User: How can a nanobody grip a site where greasy side chains sit among charged ones, across both helices and strands? The target is a bacterial DUF3037 domain-containing protein.

Target sequence: MPMPDSADQPRPQSHPYEYALIRVVPRVDREEFVNVGVILLCRTLHFLDLRLRVDEARLLALHPGVDLDQVRAHLALIPQVMAGAGPFAGLDRAERFRWVAAPHSTTVQASPIHSGLCQDPVTALEQIFNKMVG

Starting nanobody: EVQLVESGGGLVQPGGSLRLSCAASGGTSGIRHVGWFRQAPGKEREFVAAILVDTGITAYADSVKGRFTISADNSKNTAYLQMNSLKPEDTAVYYCAKLGLFSPIDWGQGTLVTVSS

Computed backbone of the complex, before any changes:
């Protein structure tokens, strides 16, 4: 949808993005979760980034027996994917996004993929993070 | 745009230690997700370590686990790689890069680490 123009102002550009929420599921069989992050892909701007914040008190409130060391170990796969470590070395940016956003049956899972438009993907990532995680 | 500059390399004997620094310069974006990589002569660049600064979550290549420690100081916009128990196999040019903007990556000059007796 085009924005209104004036003779003195350039038209802002909009870029499509995709994102998924990163979730900790203390008991996989109960499917209860806490959102702990956002990963966002903006293909046209060659952008892939994420924010994480793990609220351990909220996790313990859902399940007092949660194994926080296991949660951290599963989350540590994310920087390996993002960096292209070992088996991930051949993945491009979109493939890395898809890996993090893919369904998993562990204590770290992802939401369905969502899409939107932004002018600046850094700002979009922060806004989604603050709304959905923060 | 933020540029990452590596420093701290040098010549060290086997079993020795070095600490590498990865400092942000320019731009308004701080360091948030940083990876260290290395490239030995005639070999492909390989992953060494990564840190997600907001959470402190780290990851390491198997070859360096227990010997290398990645860390960050947000007040200085600097990440560090503490390398202990160095081996000749660790000889390489070491690079740091932002993890969130991986492709295409504009690699810096790196910092040379030579482990030799």
């Amino acid at each position: 949808m085009p924005m209104p123009d004036s003779a003195d102002q350039p038209r802002p550009q909009s870029h499509p993005y995709e994102y998924a929420l990163i979730r900790v599921v203390p008991r996989v069989d109960r499917e209860e979760f806490v959102n702990v992050g956002v990963i966002l892909l903006c293909r046209t701007l060659h952008f892939l980034d994420l924010r994480l914040r793990v609220d351990e008190a909220r996790l313990l409130a859902l399940h007092p027996g949660v194994d926080l060391d296991q949660v951290r170990a599963h989350l540590a796969l994310i920087p390996q994917v993002m960096a292209g470590a070992g088996p991930f070395a051949g993945l491009d940016r979109a493939e890395r996004f898809r890996w993090v956003a893919a369904p998993h049956s562990t204590t770290v899972q992802a939401s369905p993929i969502h899409s939107g438009l932004c002018q600046d993907p850094v700002t979009a990532l922060e806004q989604i993070f603050n709304k959905m995680v923060g | 745009e933020v540029q990452l500059v590596e420093s701290g390399g040098g010549l060290v004997q086997p079993g020795g230690s070095l600490r590498l620094s990865c400092a942000a310069s320019g731009g308004t974006s701080g360091i948030r997700h940083v990876g260290w990589f290395r490239q030995a002569p005639g070999k492909e660049r390989e992953f060494v370590a990564a840190i997600l600064v907001d959470t402190g979550i780290t990851a390491y290549a198997d070859s360096v686990k227990g010997r290398f420690t990645i860390s960050a100081d947000n007040s200085k916009n600097t990440a560090y790689l503490q390398m202990n128990s160095l081996k000749p196999e660790d000889t390489a040019v070491y690079y740091c890069a932002k993890l969130g903007l991986f492709s295409p990556i504009d690699w810096g000059q790196g910092t040379l680490v030579t482990v030799s007796s």

Reply: It must cover the nonpolar surface while finding partners for any polar groups it takes away from water. Every structure and outcome here reflects a computed view of the interface, not a measurement. Numbering is sequential along each chain, with no antibody scheme.

User: The first step pairs T55V in CDR2, where threonine rests on target L52, with F102Y in CDR3, where phenylalanine has no steady partner. Briefly, what happens to binding?

Reply: It is predicted to improve, and both replacements enter the running best. Binder V55 packs against target L52 and R53, and its backbone hydrogen-bonds to target R72. Binder Y102 still lacks a steady contact. Trading a hydroxyl for a methyl may suit the target leucine, though neither replacement is isolated.

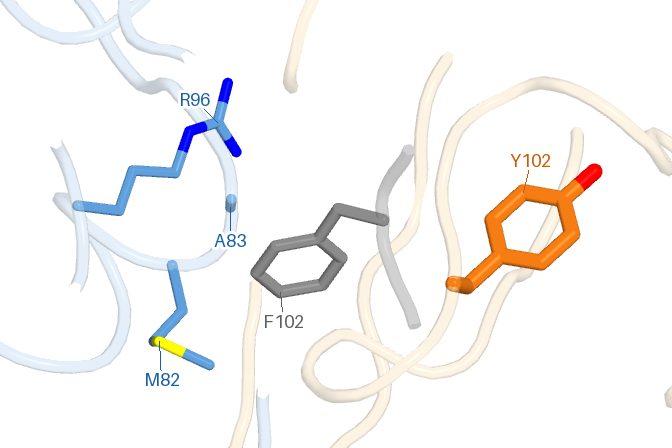
F102Y near target M82, A83 and R96, with the old side chain gray, the new one orange and target residues blue. These views use one predicted model apiece and draw its polar contacts as dashes; some don't hold up in repeat predictions, and the text doesn't count them.

User: In CDR1, H33 touches target L50 and hydrogen-bonds to its backbone. Should I expect H33V to leave binding intact, or change it?

Reply: Leave it about intact, by prediction, so the running best stands. Valine loses the hydrogen bond but still touches target L50. New packing elsewhere, on target D49, L52 and P79, may compensate.

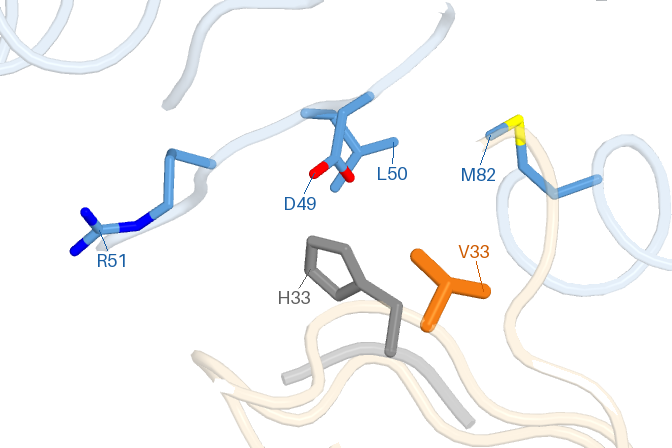
H33V beside target D49, L50, R51 and M82.

User: Binder R32 forms salt bridges with target D49 and E126 and lies against the like-charged target R51. Would dropping R32K from consideration mean missing a better binder?

Reply: No, drop it; predicted binding declines sharply. No reliable pose emerges, so contacts cannot explain the loss. Lysine keeps the charge, which suggests that side-chain shape matters here.

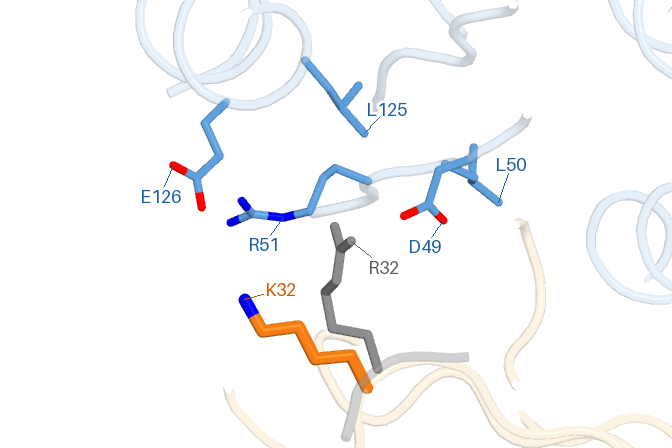
R32K with target D49, R51 and E126.

User: Binder S103 only grazes target R93. Is the effect of S103N on affinity positive, negative, or null?

Reply: Positive, as modelled, and it joins the running best. The asparagine has no steady target contact, so the gain is unexplained.

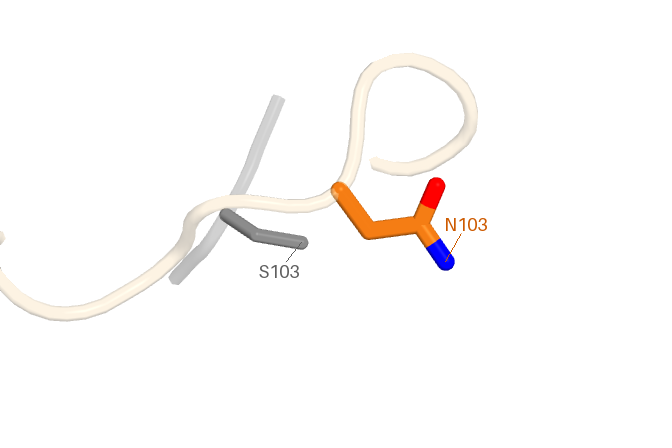
S103N in overlay, with no target residue close enough to draw.

User: Binder L99 sits against target P79, M82 and A83. Briefly: L99P and binding?

Reply: Impairs it in the prediction, so leucine stays. Proline keeps target M82 and A83 but loses P79. Its short, rigid ring probably fits this helical surface less well.

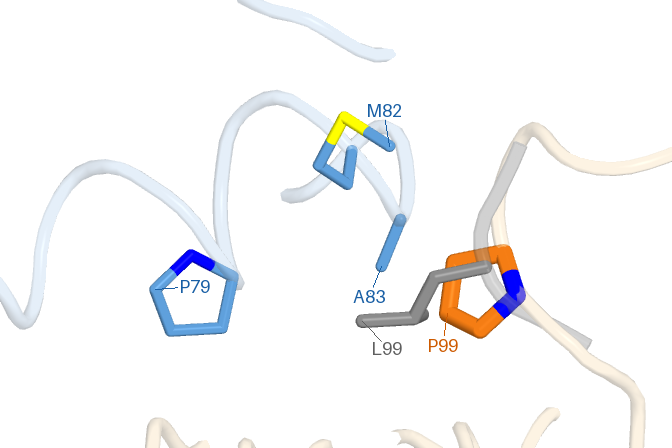
L99P against target P79, M82 and A83.

User: Binder V55 touches target L52 and R53, binder G56 has no steady partner, and binder K98 forms a salt bridge with target D49. Should V55L, G56Y and K98N together change binding?

Reply: Yes, much for the worse by prediction, and none is kept. The nanobody finds no convincing placement. Added bulk in CDR2 or the loss of lysine's charge could be responsible.

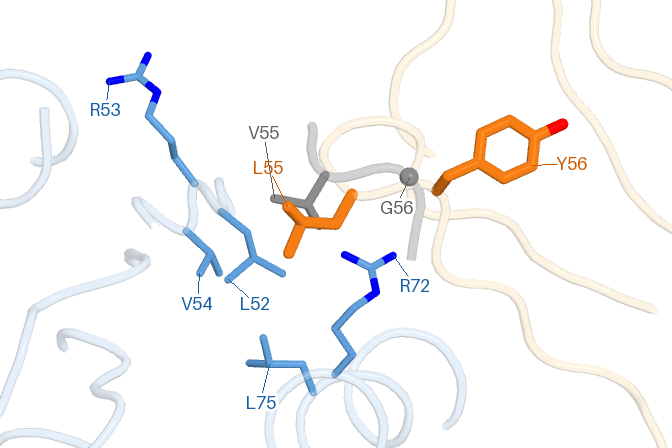
V55L and G56Y near target L52, R53 and R72.

User: Next come A50G, I57P and K98R. The alanine brushes target P79, the isoleucine covers target L75 and A76, and the lysine pairs with target D49. Would I miss a better binder by skipping this step?

Reply: No, computed binding falls steeply, with no dependable pose. Proline may distort the backbone and sacrifice isoleucine's packing, but the other replacements could also contribute.

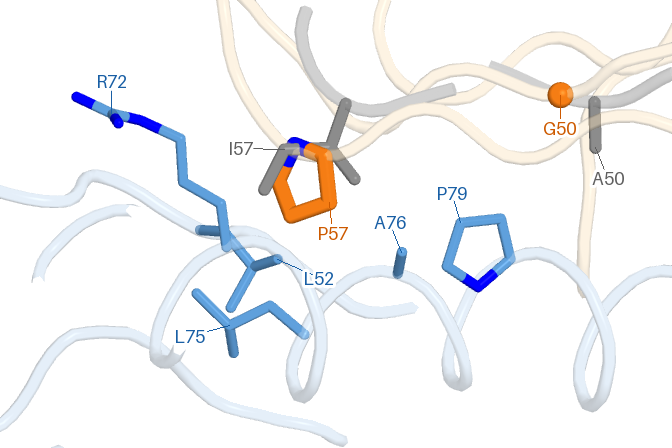
I57P and A50G near target L75, A76 and P79.

User: L99F puts an aromatic ring where leucine meets target P79, M82 and A83. Is its effect positive, negative, or null?

Reply: Negative for predicted affinity, so it is set aside. Phenylalanine keeps those partners, and binder L101 even gains contact with target F47. The contacts don't explain the decline; perhaps the flat ring fits less comfortably.

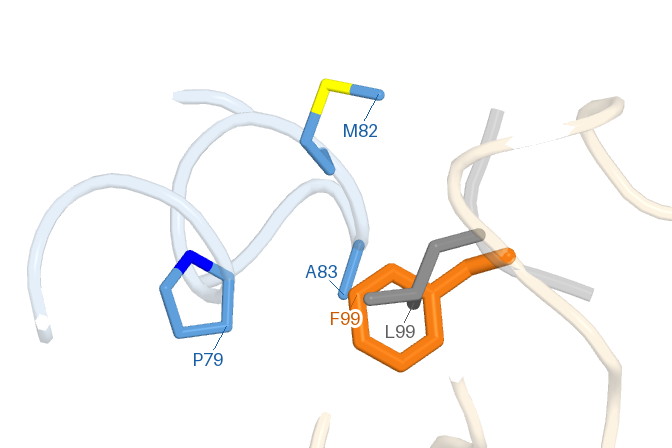
L99F against target P79, M82 and A83.

User: Briefly, what of A50W, A59H and K98Y? The old residues respectively skim target P79, rest on target Q80 and pair with target D49.

Reply: They greatly impair modelled binding and are discarded. The pose is too uncertain to read. Large rings in place of alanines might crowd the target helix, and tyrosine cannot supply lysine's charge.

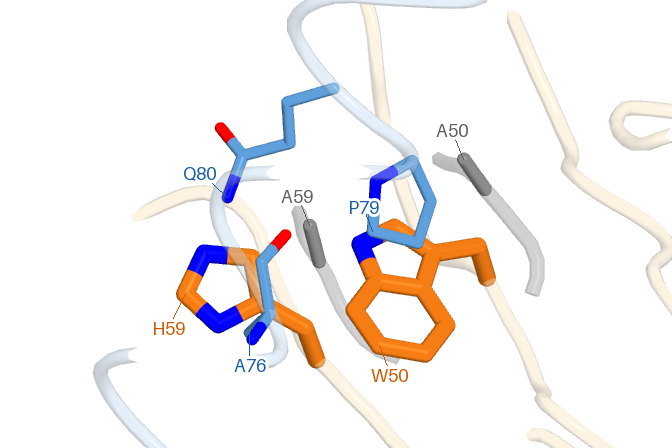
A59H and A50W near target A76, P79 and Q80.

User: Binder D54 forms a salt bridge with target R51, touches target L52 and hydrogen-bonds to its backbone. Should D54S, with K98R at the lysine facing target D49, leave binding intact?

Reply: Expect a large change for the worse, leaving the running best as it is. No trustworthy pose results. Serine removes the charge opposite target R51, a plausible cause, though arginine may also substitute poorly for lysine.

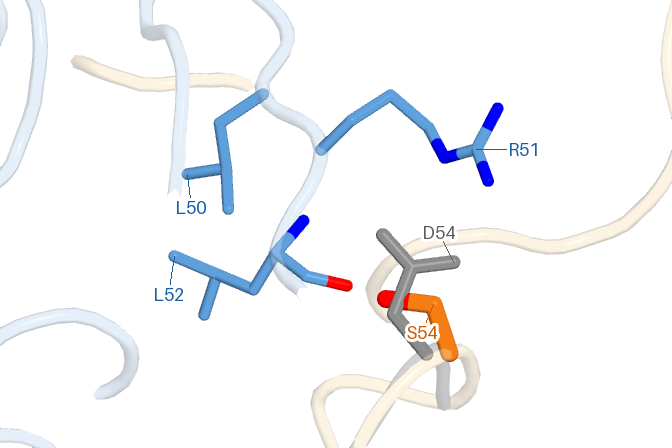
D54S laid onto the earlier pose, beside target L50, R51 and L52.

User: Now take R32H, D54E and L101G. The arginine meets target D49, R51 and E126, the aspartate meets target R51 and L52, and the leucine has no steady partner. Would dropping this set mean missing a better binder?

Reply: Yes, keep it; it is predicted to bind better and becomes the running best. Binder H32 gives up the salt bridges but still rests on target R51. Binder E54 keeps the salt bridge and backbone hydrogen bond, and now packs against target R51. Binder G101 makes a backbone-to-backbone hydrogen bond with target L48. A mostly neutral histidine may ease repulsion while CDR3 settles against the strand, but the credit cannot be divided.

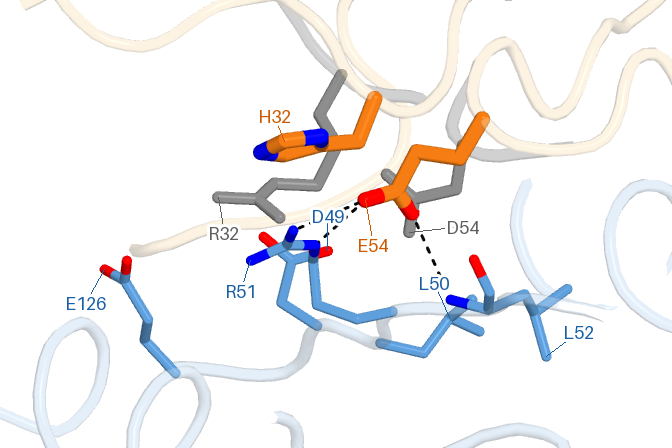
D54E and R32H with target D49, R51, L52 and E126.

User: Binder A50 grazes target P79, binder L52 touches target L52 and P79, and binder L99 now rests on target A83. Are A50V, L52F and L99Y together positive, negative, or null?

Reply: Strongly negative for computed affinity, so none carries forward. Valine packs against target P79, phenylalanine spreads over target L50, L52, I78 and P79, and tyrosine stays on target A83. However, binder E54 loses its packing on target R51 and its hydrogen bond to target L52. The extra bulk may push CDR2 out of position.

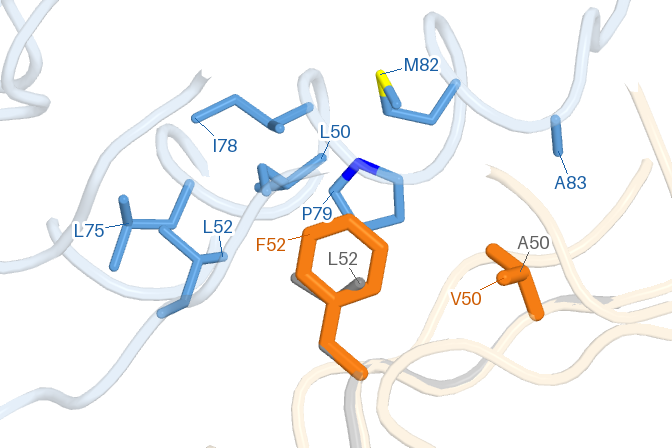
L52F and A50V among target L50, L52, I78 and P79.

User: Binder I57 covers target L75 and A76, while binder N103 lightly touches target H46 and R93. Briefly: I57K plus N103G?

Reply: They impair predicted binding severely and are not kept. The nanobody adopts a different pose, with lysine forming a salt bridge to target E95 and glycine brushing target L77. A charge may be unwelcome on the original nonpolar patch, although the glycine could matter too.

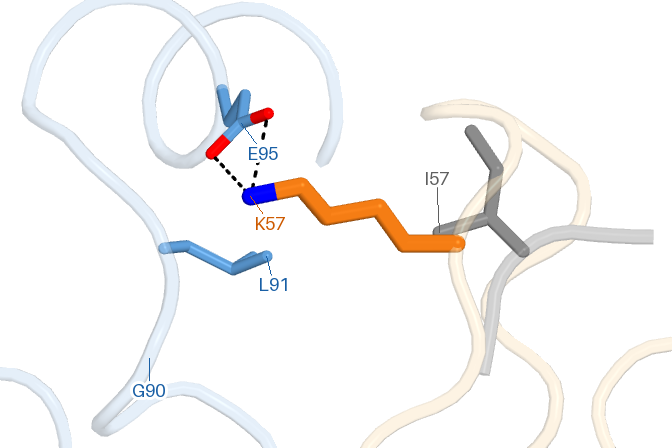
I57K in overlay, near target G90, L91 and E95.

User: Should I expect L99I, at the leucine touching target A83, to leave binding intact?

Reply: Yes, modelled binding is about the same, and the running best keeps leucine. Isoleucine touches target M82 as well as A83. A branched aliphatic side chain of the same size seems to serve equally well.

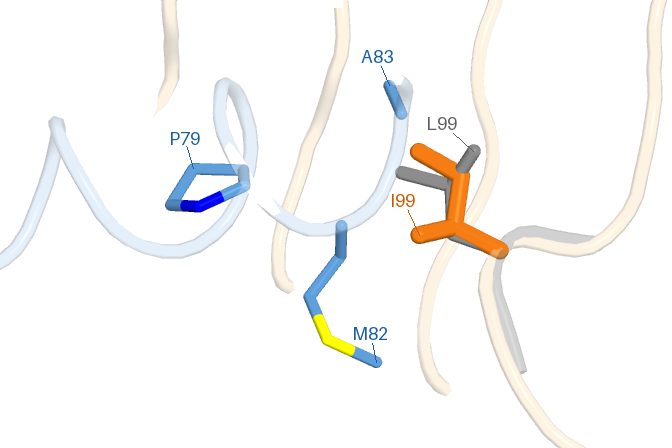
L99I against target P79, M82 and A83.

User: L99M changes that same contact with target A83, and P104A replaces a proline that skims target R93. Would I miss a better binder without this pair?

Reply: No, drop it; expected binding declines. The new residues keep the same contacts, which leaves the loss unexplained. Greater flexibility at either position is one possible cost.

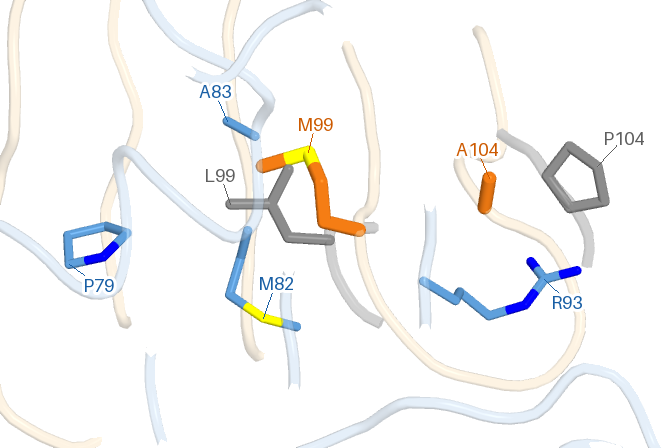
L99M and P104A near target M82, A83 and R93.

User: Binder G100 brushes target L48, D49 and M82, and binder G101 bonds backbone to backbone with target L48. Is G100S with G101R positive, negative, or null?

Reply: Strongly negative in the prediction, so the glycines stay. Serine packs against and hydrogen-bonds to target D49, and arginine preserves the backbone bond, but binder Y102 loses its packing on target L45. Adding side chains here may disturb how the rest of the loop lies.

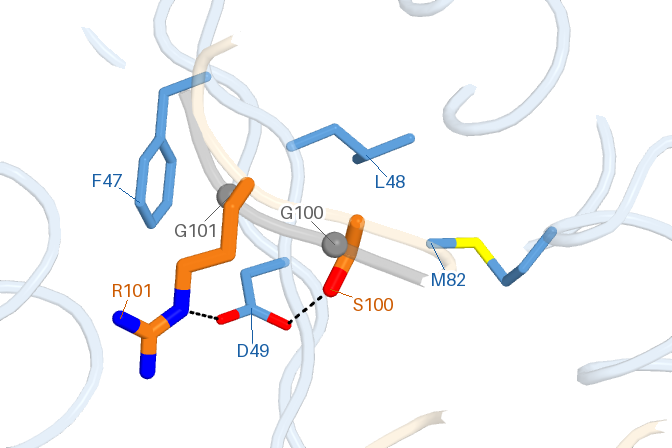
G101R and G100S beside target F47, L48, D49 and M82.

User: Briefly, what about H33D, G101L and N103D? The histidine bonds to the backbone of target L50, the glycine to that of target L48, and the asparagine grazes target H46 and R93.

Reply: They impair computed binding greatly and are left behind. With no credible pose, the cause is uncertain. New acids near target D49 might be repelled, or leucine might hinder the loop's approach.

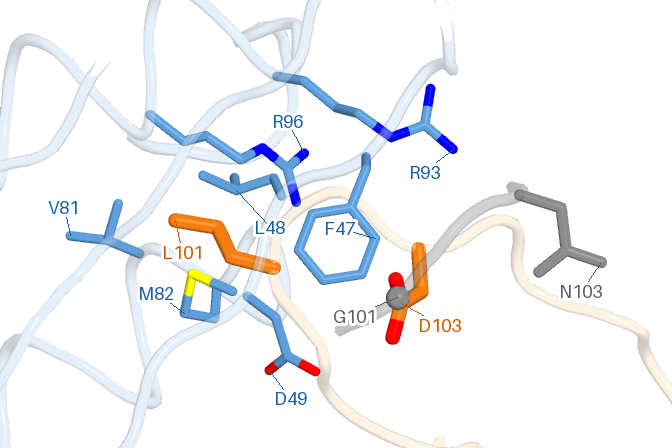
G101L and N103D laid onto the earlier pose, near target L48, D49 and R93.

User: Binder S29 has no steady partner, and binder H33 still touches and hydrogen-bonds to target L50. Should S29G with H33V leave binding intact, or change it?

Reply: Change it for the better, by prediction, and both join the running best. Glycine just reaches target V122, and valine rests on target L50 without the hydrogen bond. Binder H32 gains packing on target L50, binder A50 on target P79, and the backbone of binder L99 bonds to target R93. Binder E54 loses its hydrogen bond to target L52. H33V alone is neutral in an earlier design, so the gain may depend on glycine's flexibility or on the intervening replacements.

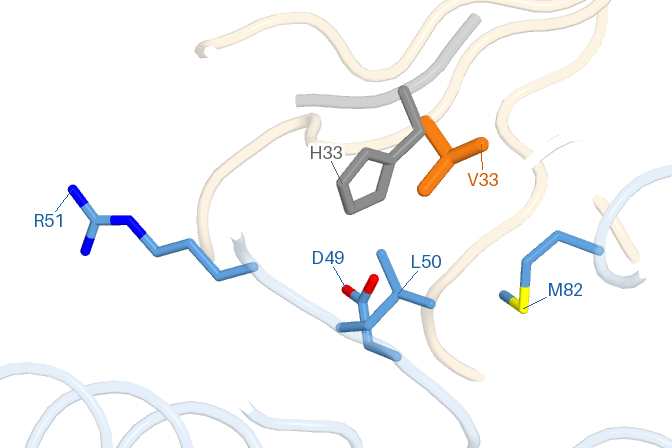
H33V with target D49, L50, R51 and M82.

User: Which design is best overall?

Reply: The one carrying S29G, R32H, H33V, D54E, T55V, L101G, F102Y and S103N. It is predicted to bind far better than the start, with a confidently modelled interface.

Final sequence: EVQLVESGGGLVQPGGSLRLSCAASGGTGGIHVVGWFRQAPGKEREFVAAILVEVGITAYADSVKGRFTISADNSKNTAYLQMNSLKPEDTAVYYCAKLGGYNPIDWGQGTLVTVSS

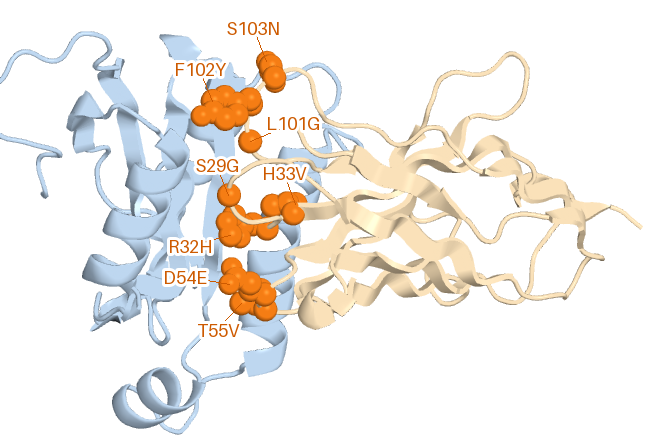
The whole final complex, with the target pale blue, the binder pale orange and side chains that differ from the start as orange spheres.

User: What does this target want from a binder?

Reply: The predictions favor close nonpolar packing along the target stretch from L75 to A85, supplied by binder A50, L52, I57, A59 and L99 and the framework's F37 and F47. Binder position 99 prefers leucine or isoleucine over proline or phenylalanine.

Along the target strand, they favor an acid at binder 54 and histidine at binder 32 around target R51, flanked by compact valines at binder 33 and 55. In CDR3 they favor glycines at 100 and 101, with binder G101 and N103 bonding backbone to backbone with target L48 and H46. Binder N103 also hydrogen-bonds to target R93, while binder Y102 covers target L45, F47 and P121 and hydrogen-bonds to target D120.

They disfavor lysine at binder 32. With less certainty, because these replacements come in groups, they also disfavor replacing binder K98, adding bulk at binder 50, 52 or the CDR3 glycines, and putting lysine or proline at binder 57. Extra contacts alone do not ensure better predicted binding; modest side chains that let the backbones meet appear to serve best.